The target is a MarR family transcriptional regulator from Bacilli.

Target sequence: MEHLYETNSSLHTHIVMMKAWRTVESNLGKIVKSNGLTMTQFGVLDVLYAKGPLRICELIQSMLATSGNMTVVLKNMEKQGLIYKETSATDKRATIIGMTEKGKQLFQEILPQHHQEIEEVYRLLSKEQKALLISLLKTFKQVHTEEKQCQENQF

Starting minibinder sequence: GKEEQVEEVLEELEKSEDADFLLRVLYHMVDRIVPGDHSEEMEELWEIMDEAAEDGDAKGFKKALLEIDDKYLERIIKPFEIFLKIWNEVDD

Backbone model:
């Protein structure tokens, strides 16, 4: 009870990372939310803007969202007229997600202001501190993952 | 019982300034543990929980969470309670 974690342990590091991300996230969402979007919805638009239309599983692989969460997110975005869905020409069981013109225009309007939000948060770190942080975080690319294959039946 | 444990945990979140974040962690645990199905009822529960988490609405989340089969709920709420205790103790 009194020893729930050890200083500088893996658990301590993990919780501090979560708290740090919570703080960063809460300061990066103001412009996006003021335009009627969740950060996840903005993330969908960001991926689609960069990569064009994608199968749902490819979209999920490009984001950090879970499969269950994405079903709800995409349903709401279609209802808002921000994305469209269509059946894949190459795999009739696959659904392709793309941006509408409304979604594209909204994303392009938000993006520069969102980049400014990012700059304001990360100004707390020097260029050298950012480089060190990036280096440390890249170590996690060595962690094995098993999420390389698309599975459309999760939707 | 399980309802009482769920109530205690969610009341703690209702008071938290991190309610929206912590409910998203709980939502992720639900999504990983509870098998998906094609029913509209289950999709509505996921939608309710997702919206409640976004809003930091622990009461709304609780109502949907209690509709989940007890066998899954047991696997979710105890680990989340332990996580929450550690979260509250780590100095940031």
């Amino acid at each position: 009870m009194e020893h729930l974690y050890e200083t500088n342990s893996s658990l301590h590091t993990h919780i501090v990372m979560m708290k740090a991300w919570r703080t960063v996230e809460s300061n990066l969402g103001k412009i996006v939310k003021s335009n009627g979007l969740t950060m996840t919805q903005f993330g969908v638009l960001d991926v689609l803007y960069a990569k064009g239309p994608l199968r749902i599983c490819e979209l999920i692989q490009s984001m950090l969202a879970t499969s269950g969460n994405m079903t709800v997110v995409l349903k709401n975005m279609e209802k808002q007229g921000l994305i469209y869905k269509e059946t894949s020409a190459t795999d009739k069981r696959a659904t392709i997600i793309g941006m509408t013109e409304k979604g594209k225009q909204l994303f392009q309007e938000i993006l520069p202001q969102h980049h400014q939000e990012i700059e304001e948060v990360y100004r707390l770190l020097s260029k050298e501190q950012k480089a060190l942080l990036i280096s440390l975080l890249k170590t996690f690319k060595q962690v094995h993952t098993e999420e390389k294959q698309c599975q459309e039946n999760q939707f | 019982g399980k309802e009482e444990q769920v109530e205690e945990v969610l009341e703690e979140l209702e008071k938290s300034e991190d309610a929206d974040f912590l409910l998203r962690v709980l939502y992720h645990m639900v999504d990983r543990i509870v098998p998906g199905d094609h029913s509209e009822e289950m999709e509505e529960l996921w939608e309710i929980m997702d919206e409640a988490a976004e809003d930091g609405d622990a009461k709304g989340f609780k109502k949907a969470l209690l509709e989940i089969d007890d066998k899954y709920l047991e696997r979710i709420i105890k680990p989340f309670e332990i996580f929450l205790k550690i979260w509250n103790e780590v100095d940031d």

All structures and binding effects described here are predicted by computation, and none has been measured.

The first round swaps binder Phe21 to Gly and Phe83 to Leu, and the variant comes out far behind the starting design in the prediction. Originally, Phe21 in helix 2 rests against target Met18 and Arg22, while Phe83 in helix 5 meets target Ile15 and Met18. The variant cannot be placed reliably on the target. Removing both rings probably uncovers a hydrophobic patch, though the swaps cannot be judged separately. The starting design remains the parent sequence, the best so far and the basis for new swaps.

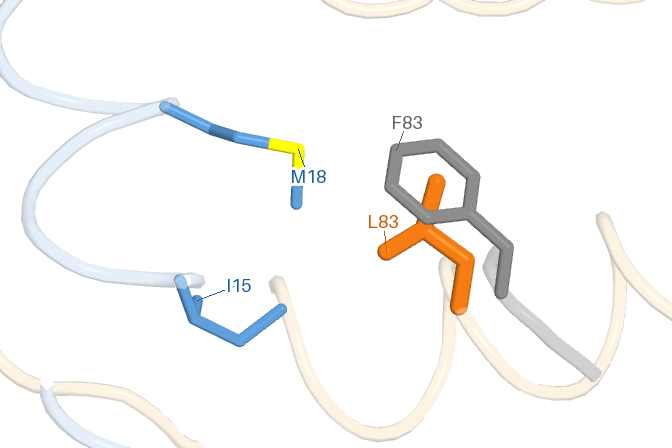
Binder Phe83 to Leu, with the old side chain in gray, the new one in orange, and target Ile15 and Met18 in blue. Throughout, dashed lines are the polar contacts of just the one model drawn; the description keeps to bonds found in a majority of the models.

Round 2 combines binder Val25 to Gln, Asp50 to His and Lys85 to Ala. The modelled interface improves. In helix 2, Val25 only grazes target Met18, whereas the longer Gln25 lies against it. Position 50 has no consistent partner before or after, and position 85 stays at the fringe of target Leu4. The reach of glutamine is a plausible explanation, but no swap is tested alone. All three enter the parent sequence.

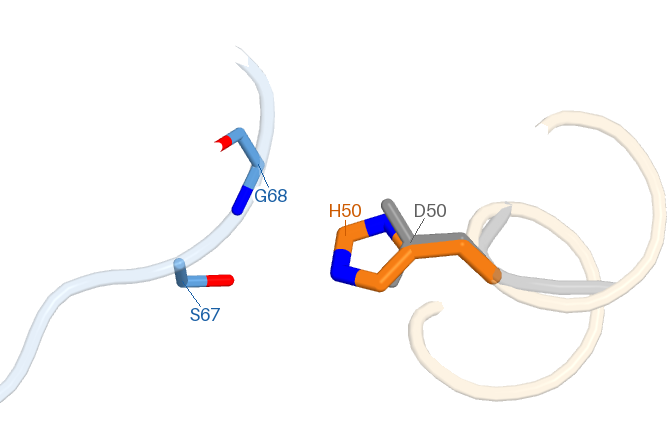
Binder Asp50 to His near target Ser67 and Gly68, with the old binder laid onto the new pose.

Swapping binder Trp87 to Gln and Val90 to Gln in round 3 is predicted to be strongly deleterious. Trp87 in helix 5 covers target Met18 and Lys19, and Val90 in the following loop nestles among target Tyr5, Ile15 and Lys19. Both also form backbone hydrogen bonds to that lysine. The variant has no dependable binding arrangement, suggesting that polar amides substitute poorly for at least one of these hydrophobic groups. Neither swap is kept.

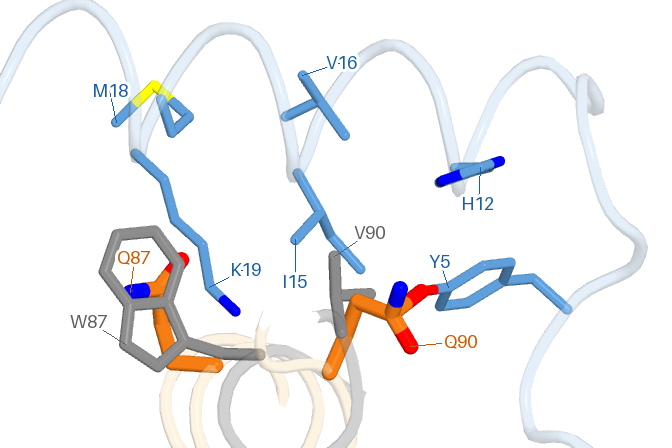
Binder Trp87 to Gln and Val90 to Gln, beside target Tyr5, Ile15, Met18 and Lys19.

Round 4 changes only binder Phe21 to Leu, and the result is far inferior by the score. No credible complex replaces the one in which the ring meets target Met18 and Arg22. Because leucine is also hydrophobic, the site appears to need the size or flat face of phenylalanine as well. Phe21 stays.

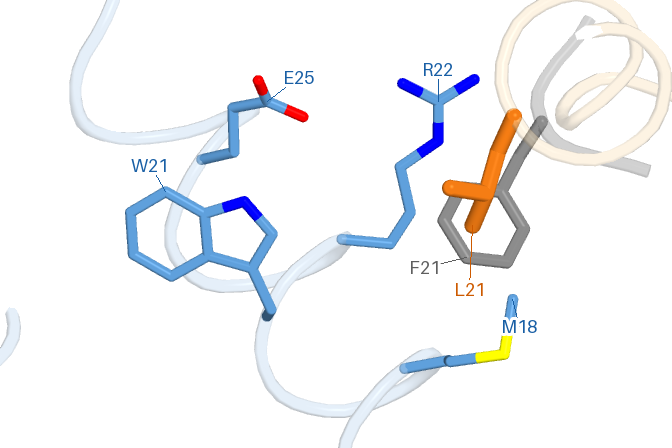
Binder Phe21 to Leu, with target Met18, Trp21, Arg22 and Glu25.

With binder Phe21 to Arg in round 5, the modelled interface deteriorates sharply, and the binder's placement becomes uncertain. Although target Glu25 is nearby, arginine would bring a positive charge toward target Arg22 and remove the aromatic cover from target Met18. Loss of the ring is the simplest explanation shared with the leucine variant. The swap is discarded.

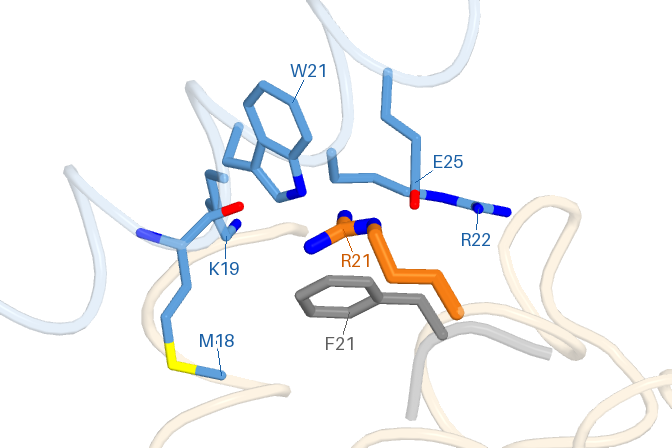
Binder Phe21 to Arg near target Met18, Arg22 and Glu25, with the variant laid onto the earlier design's pose.

Round 6 pairs binder Phe83 to Arg with Glu89 to Ala and comes out far behind in the prediction. In the parent sequence, Glu89 in helix 5 hydrogen bonds to target His3 and lies along target Leu4 and Tyr5. Alanine would give up that reach, while Arg83 would put a charge against nonpolar target Ile15 and Met18. Either could explain why no reliable complex emerges, and both are dropped.

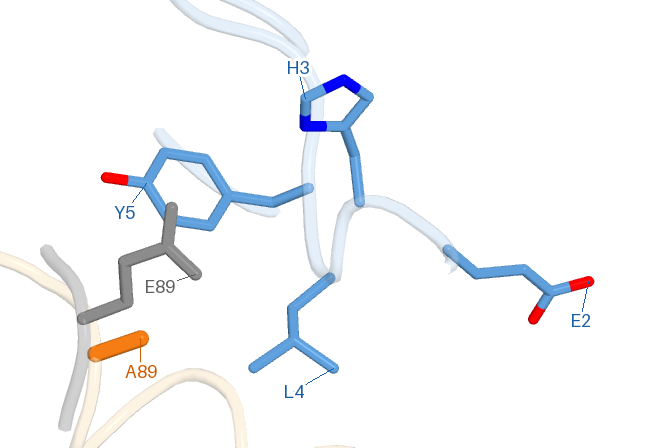
Binder Glu89 to Ala, beside target Glu2, His3, Leu4 and Tyr5.

In round 7, binder Phe21 to Ala, Phe83 to Glu and Glu89 to Asn are together predicted to be highly deleterious. Both rings flanking target Met18 disappear, and the side chain beside target His3, Leu4 and Tyr5 shortens. Lost hydrophobic cover is a likely cause, but the binder has no trustworthy placement and the effects cannot be separated. The parent sequence stands.

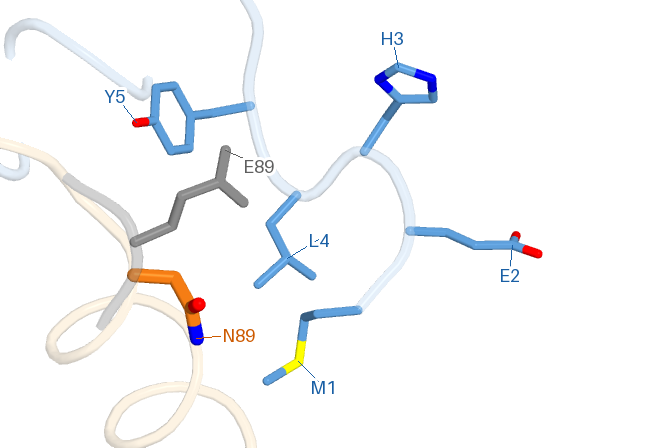
Binder Glu89 to Asn, with target residues Met1 through Tyr5.

Binder Phe21 to Leu returns in round 8, now with Glu89 to Arg. The variant is greatly inferior by the score, has no well-defined position on the target, and is set aside. Leu21 alone already has such an effect, so this round shows only that Arg89 does not compensate for it.

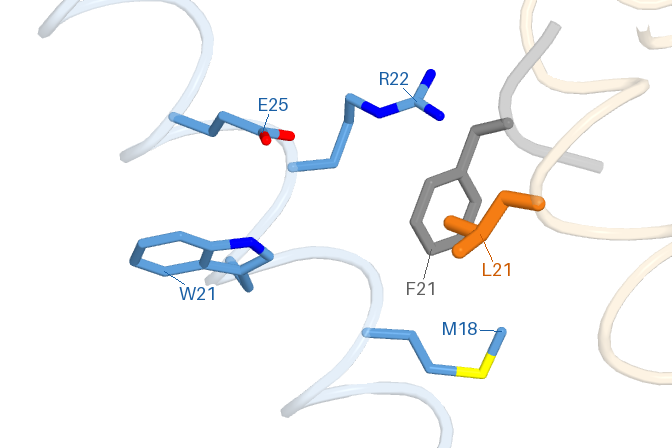
Binder Phe21 to Leu in the double variant, near target Met18, Trp21, Arg22 and Glu25.

Round 9 swaps binder Glu54 to Val, which is predicted to be neutral. Neither side chain at this helix 3 position consistently meets the target. Elsewhere, binder Arg24 no longer sits close to the like charge of target Arg22, but this brings no evident advantage. The parent sequence keeps Glu54.

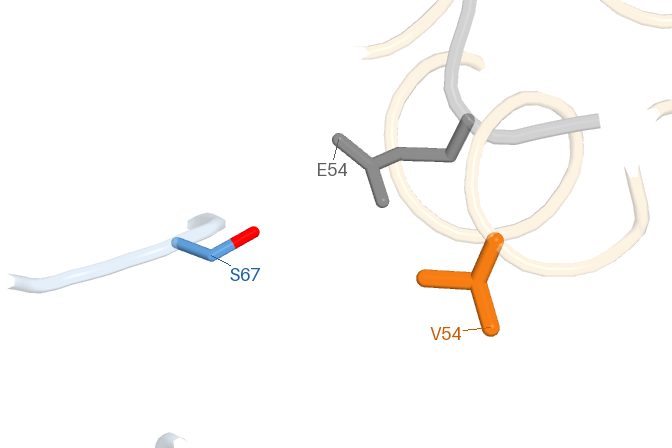
Binder Glu54 to Val, shown with target Ser67.

When round 10 changes binder Arg24 to Gln, the modelled interface deteriorates. Arg24 in helix 2 forms a salt bridge with target Glu25 despite lying near target Arg22. Gln24 holds no lasting contact, and the backbone hydrogen bond from binder Glu17 to target Arg22 also vanishes. The salt bridge seems to be worth more than the neighboring repulsion costs, and Arg24 is retained.

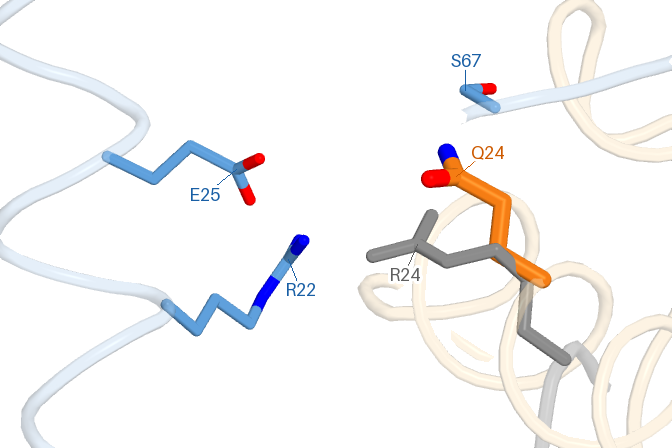
Binder Arg24 to Gln, with target Arg22, Glu25 and Ser67.

The swap in round 11, binder Ile86 to Leu, is predicted to be beneficial. From helix 5, isoleucine touches target Leu4 and Leu11, whereas leucine reaches target Leu4, Tyr5 and Ile15. Binder His50 also settles against target Gly68. The two isomers differ in where they branch, so a better fit to the nonpolar surface probably explains the gain. Leu86 joins the parent sequence.

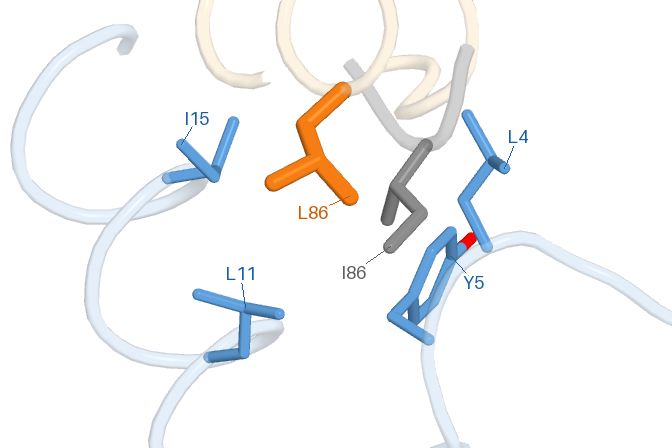
Binder Ile86 to Leu, among target Leu4, Tyr5, Leu11 and Ile15.

Round 12 tries binder His28 to Asn and comes out about level in the prediction. His28 in helix 2 only skims target Thr66, Ser67 and Gly68, and Asn28 skims just the glycine. Binder Tyr27, His50 and Asp92 gain contacts with target Asn69, Val72 and Lys19, respectively, yet these yield no clear benefit. His28 remains.

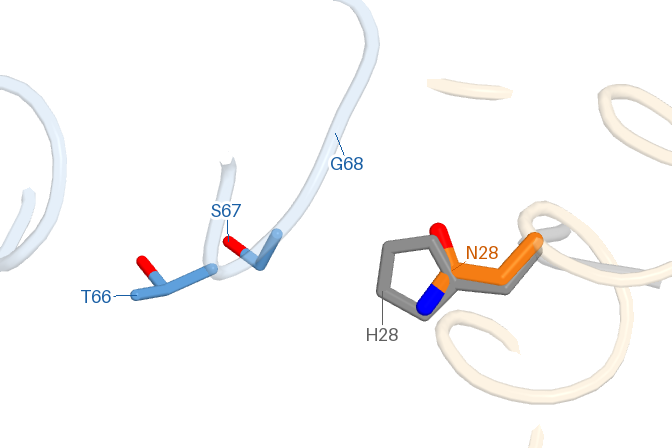
Binder His28 to Asn, near target Thr66, Ser67 and Gly68.

Round 13 introduces binder Gln25 to Arg, Glu47 to Asn and Trp87 to Arg, and the modelled interface deteriorates severely. In the parent sequence, Gln25 meets target Met18, Glu47 touches target Val72 and forms a salt bridge with target Lys75, and Trp87 spans target Met18, Lys19 and Arg22. The variant cannot be positioned with confidence. Lost packing and added positive charge near a basic surface may both contribute. None of the swaps is carried forward.

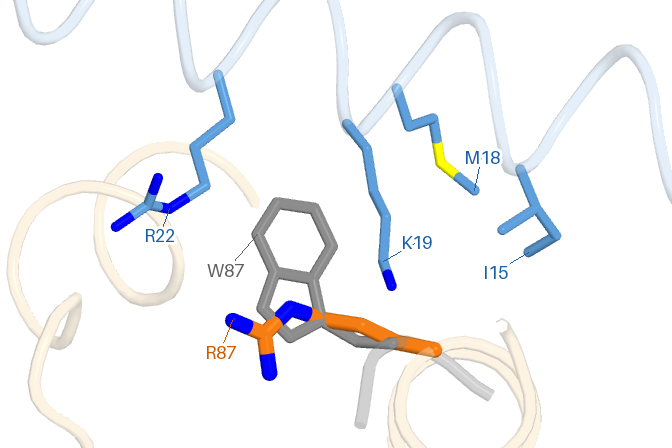
Binder Trp87 to Arg, beside target Ile15, Met18, Lys19 and Arg22.

Binder Val90 to Ile and Asp92 to Tyr, in round 14, leave the design roughly equal by the score. Ile90 keeps target Tyr5 and Ile15 and the backbone hydrogen bond to target Lys19, but trades packing against that lysine for target His12. Tyr92 lies across target Val16, Lys19 and Ala20, where aspartate only brushes the lysine. Meanwhile, binder Glu89 loses a hydrogen bond to the backbone of target Leu4. Gains and losses may cancel, and the parent sequence is unchanged.

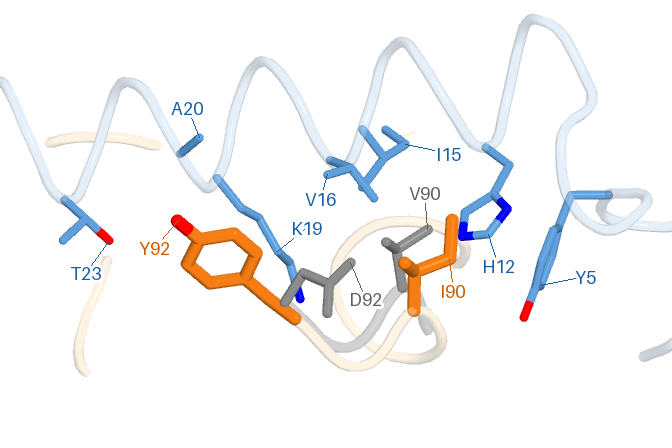
Binder Val90 to Ile and Asp92 to Tyr, with target Tyr5, His12, Ile15, Val16, Lys19 and Ala20.

In round 15, binder Tyr27 to Asn is predicted to be neutral. Tyr27 in helix 2 rests on target Gly68 and hydrogen bonds to the backbone of target Asn69, which Asn27 hardly reaches. Contacts also shift elsewhere: among other changes, binder Asp20 loses its salt bridge to target Arg22, binder Phe21 gains target Trp21, and binder His50 moves from target Gly68 to Val72. This rearrangement may offset the missing ring. The swap is not adopted.

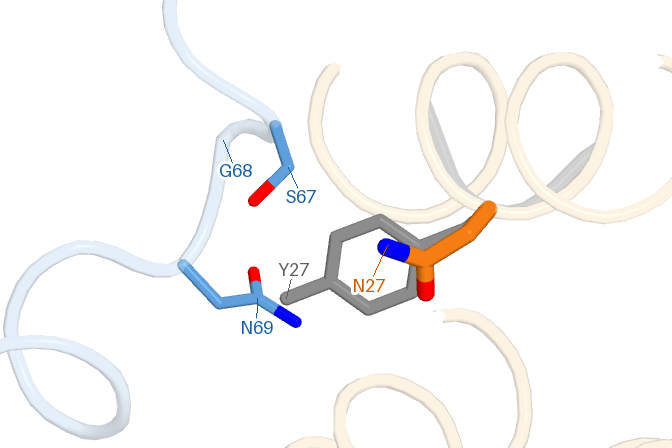
Binder Tyr27 to Asn, near target Ser67, Gly68 and Asn69.

Round 16 swaps binder His50 to Phe, and the variant comes out ahead in the prediction. Histidine touches only target Gly68, whereas phenylalanine extends from helix 3 across target Gly68, Asn69, Val72 and Val73. A nonpolar ring plausibly suits these valines better than a polar one. Elsewhere, binder Asp92 comes to rest on target Lys19, and binder Glu17 loses its backbone hydrogen bond to target Arg22. Phe50 enters the parent sequence.

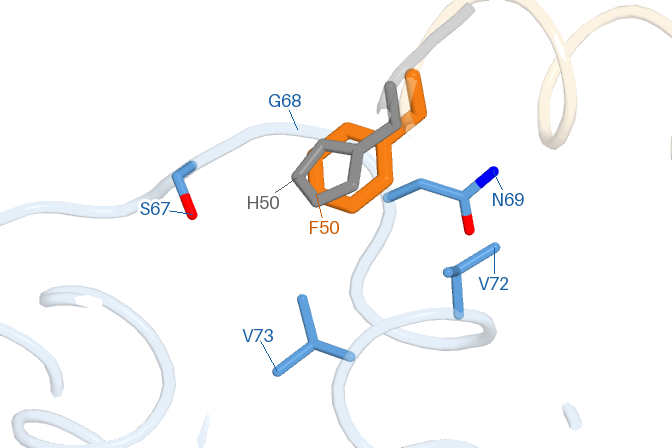
Binder His50 to Phe, with target Gly68, Asn69, Val72 and Val73.

Round 17 combines binder Trp46 to Asn with Asp91 to Pro, giving a design that is superior by the score. The bulky Trp46 in helix 3 scarcely meets target Asn69, but Asn46 hydrogen bonds to it. In the terminal loop, Pro91 lightly touches target Tyr5 and Lys19, where Asp91 has no regular partner. Binder Asp92 exchanges its packing for salt bridges with target Lys19 and Arg22, while that arginine parts from binder Asp20 and Arg24. The new hydrogen bond, a loop stiffened by proline, or both could be responsible. Both swaps are kept.

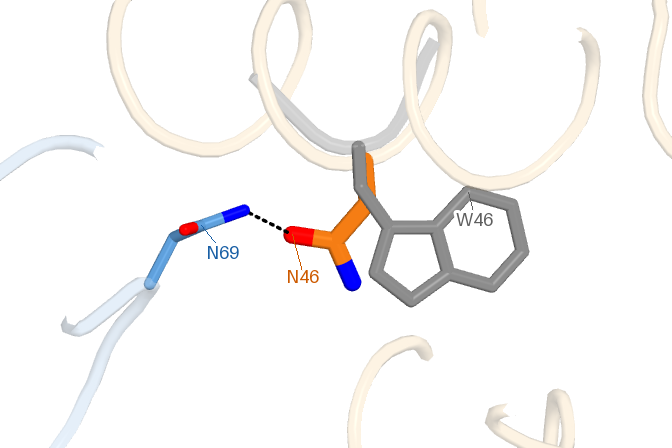
Binder Trp46 to Asn, beside target Asn69.

Binder Phe50 to Leu, in round 18, is predicted to be deleterious. Leucine retains target Val72 but gives up target Gly68, Asn69 and Val73. Among other shifts, binder Asn46 loses its hydrogen bond and binder Asp92 its salt bridge to target Arg22, although binder Asp20 regains one. The broad ring appears to span this surface in a way that leucine cannot, and Phe50 stays.

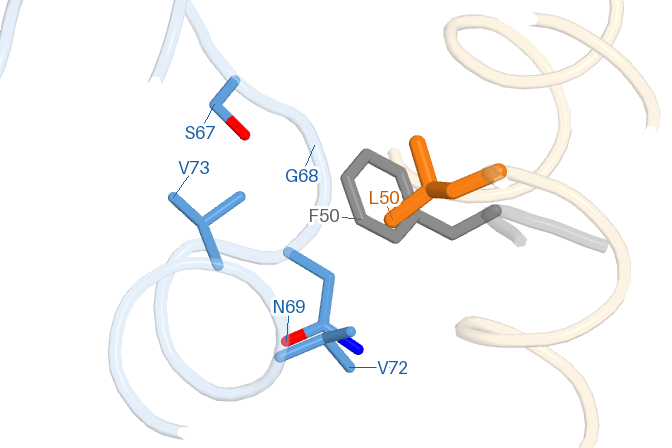
Binder Phe50 to Leu, with target Gly68, Asn69, Val72 and Val73.

The best design overall comes from round 17 and is far ahead of the starting design in the prediction, with a confidently modelled interface. Its net swaps are Val25 to Gln, Trp46 to Asn, Asp50 to Phe, Lys85 to Ala, Ile86 to Leu and Asp91 to Pro.

Final minibinder sequence: GKEEQVEEVLEELEKSEDADFLLRQLYHMVDRIVPGDHSEEMEELNEIMFEAAEDGDAKGFKKALLEIDDKYLERIIKPFEIFLALWNEVPD

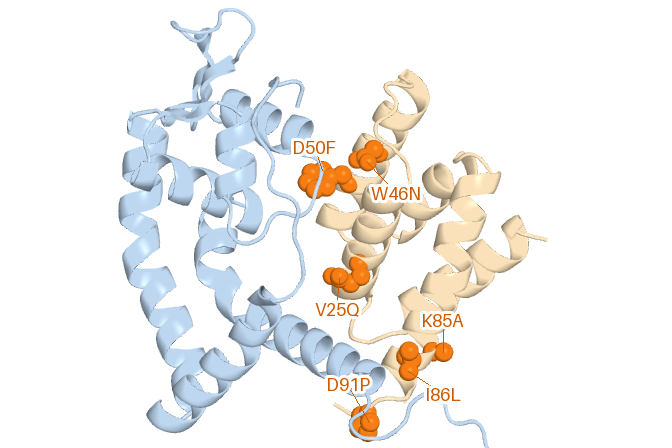
The whole final complex, with the target in pale blue, the binder in pale orange, and side chains that differ from the start as orange spheres.

For this target, the predictions favor a binder that lays hydrophobic groups over the target helix bearing Ile15, Met18, Lys19 and Arg22. The evidence is most direct for the aromatic ring of binder Phe21, while Phe83, Trp87 and Val90 are implicated only through combined swaps. Shape matters at the other nonpolar sites too. Leucine is preferred to isoleucine at binder position 86, against target Leu4, Tyr5 and Ile15, and phenylalanine is preferred to histidine or leucine at binder position 50, over target Gly68, Asn69, Val72 and Val73.

Around these patches, the predictions favor complementary polar groups, most clearly binder Arg24 opposite target Glu25. Binder Gln25 beside target Met18, Asn46 facing target Asn69, and Asp92 near target Lys19 and Arg22 also accompany gains, though their separate contributions are unresolved. The changes to avoid are shrinking the central rings, replacing the hydrophobic contacts with polar or charged groups, and removing the salt bridge to target Glu25. The swaps tried at binder positions 27, 28 and 54 make little predicted difference, even when new contacts appear elsewhere.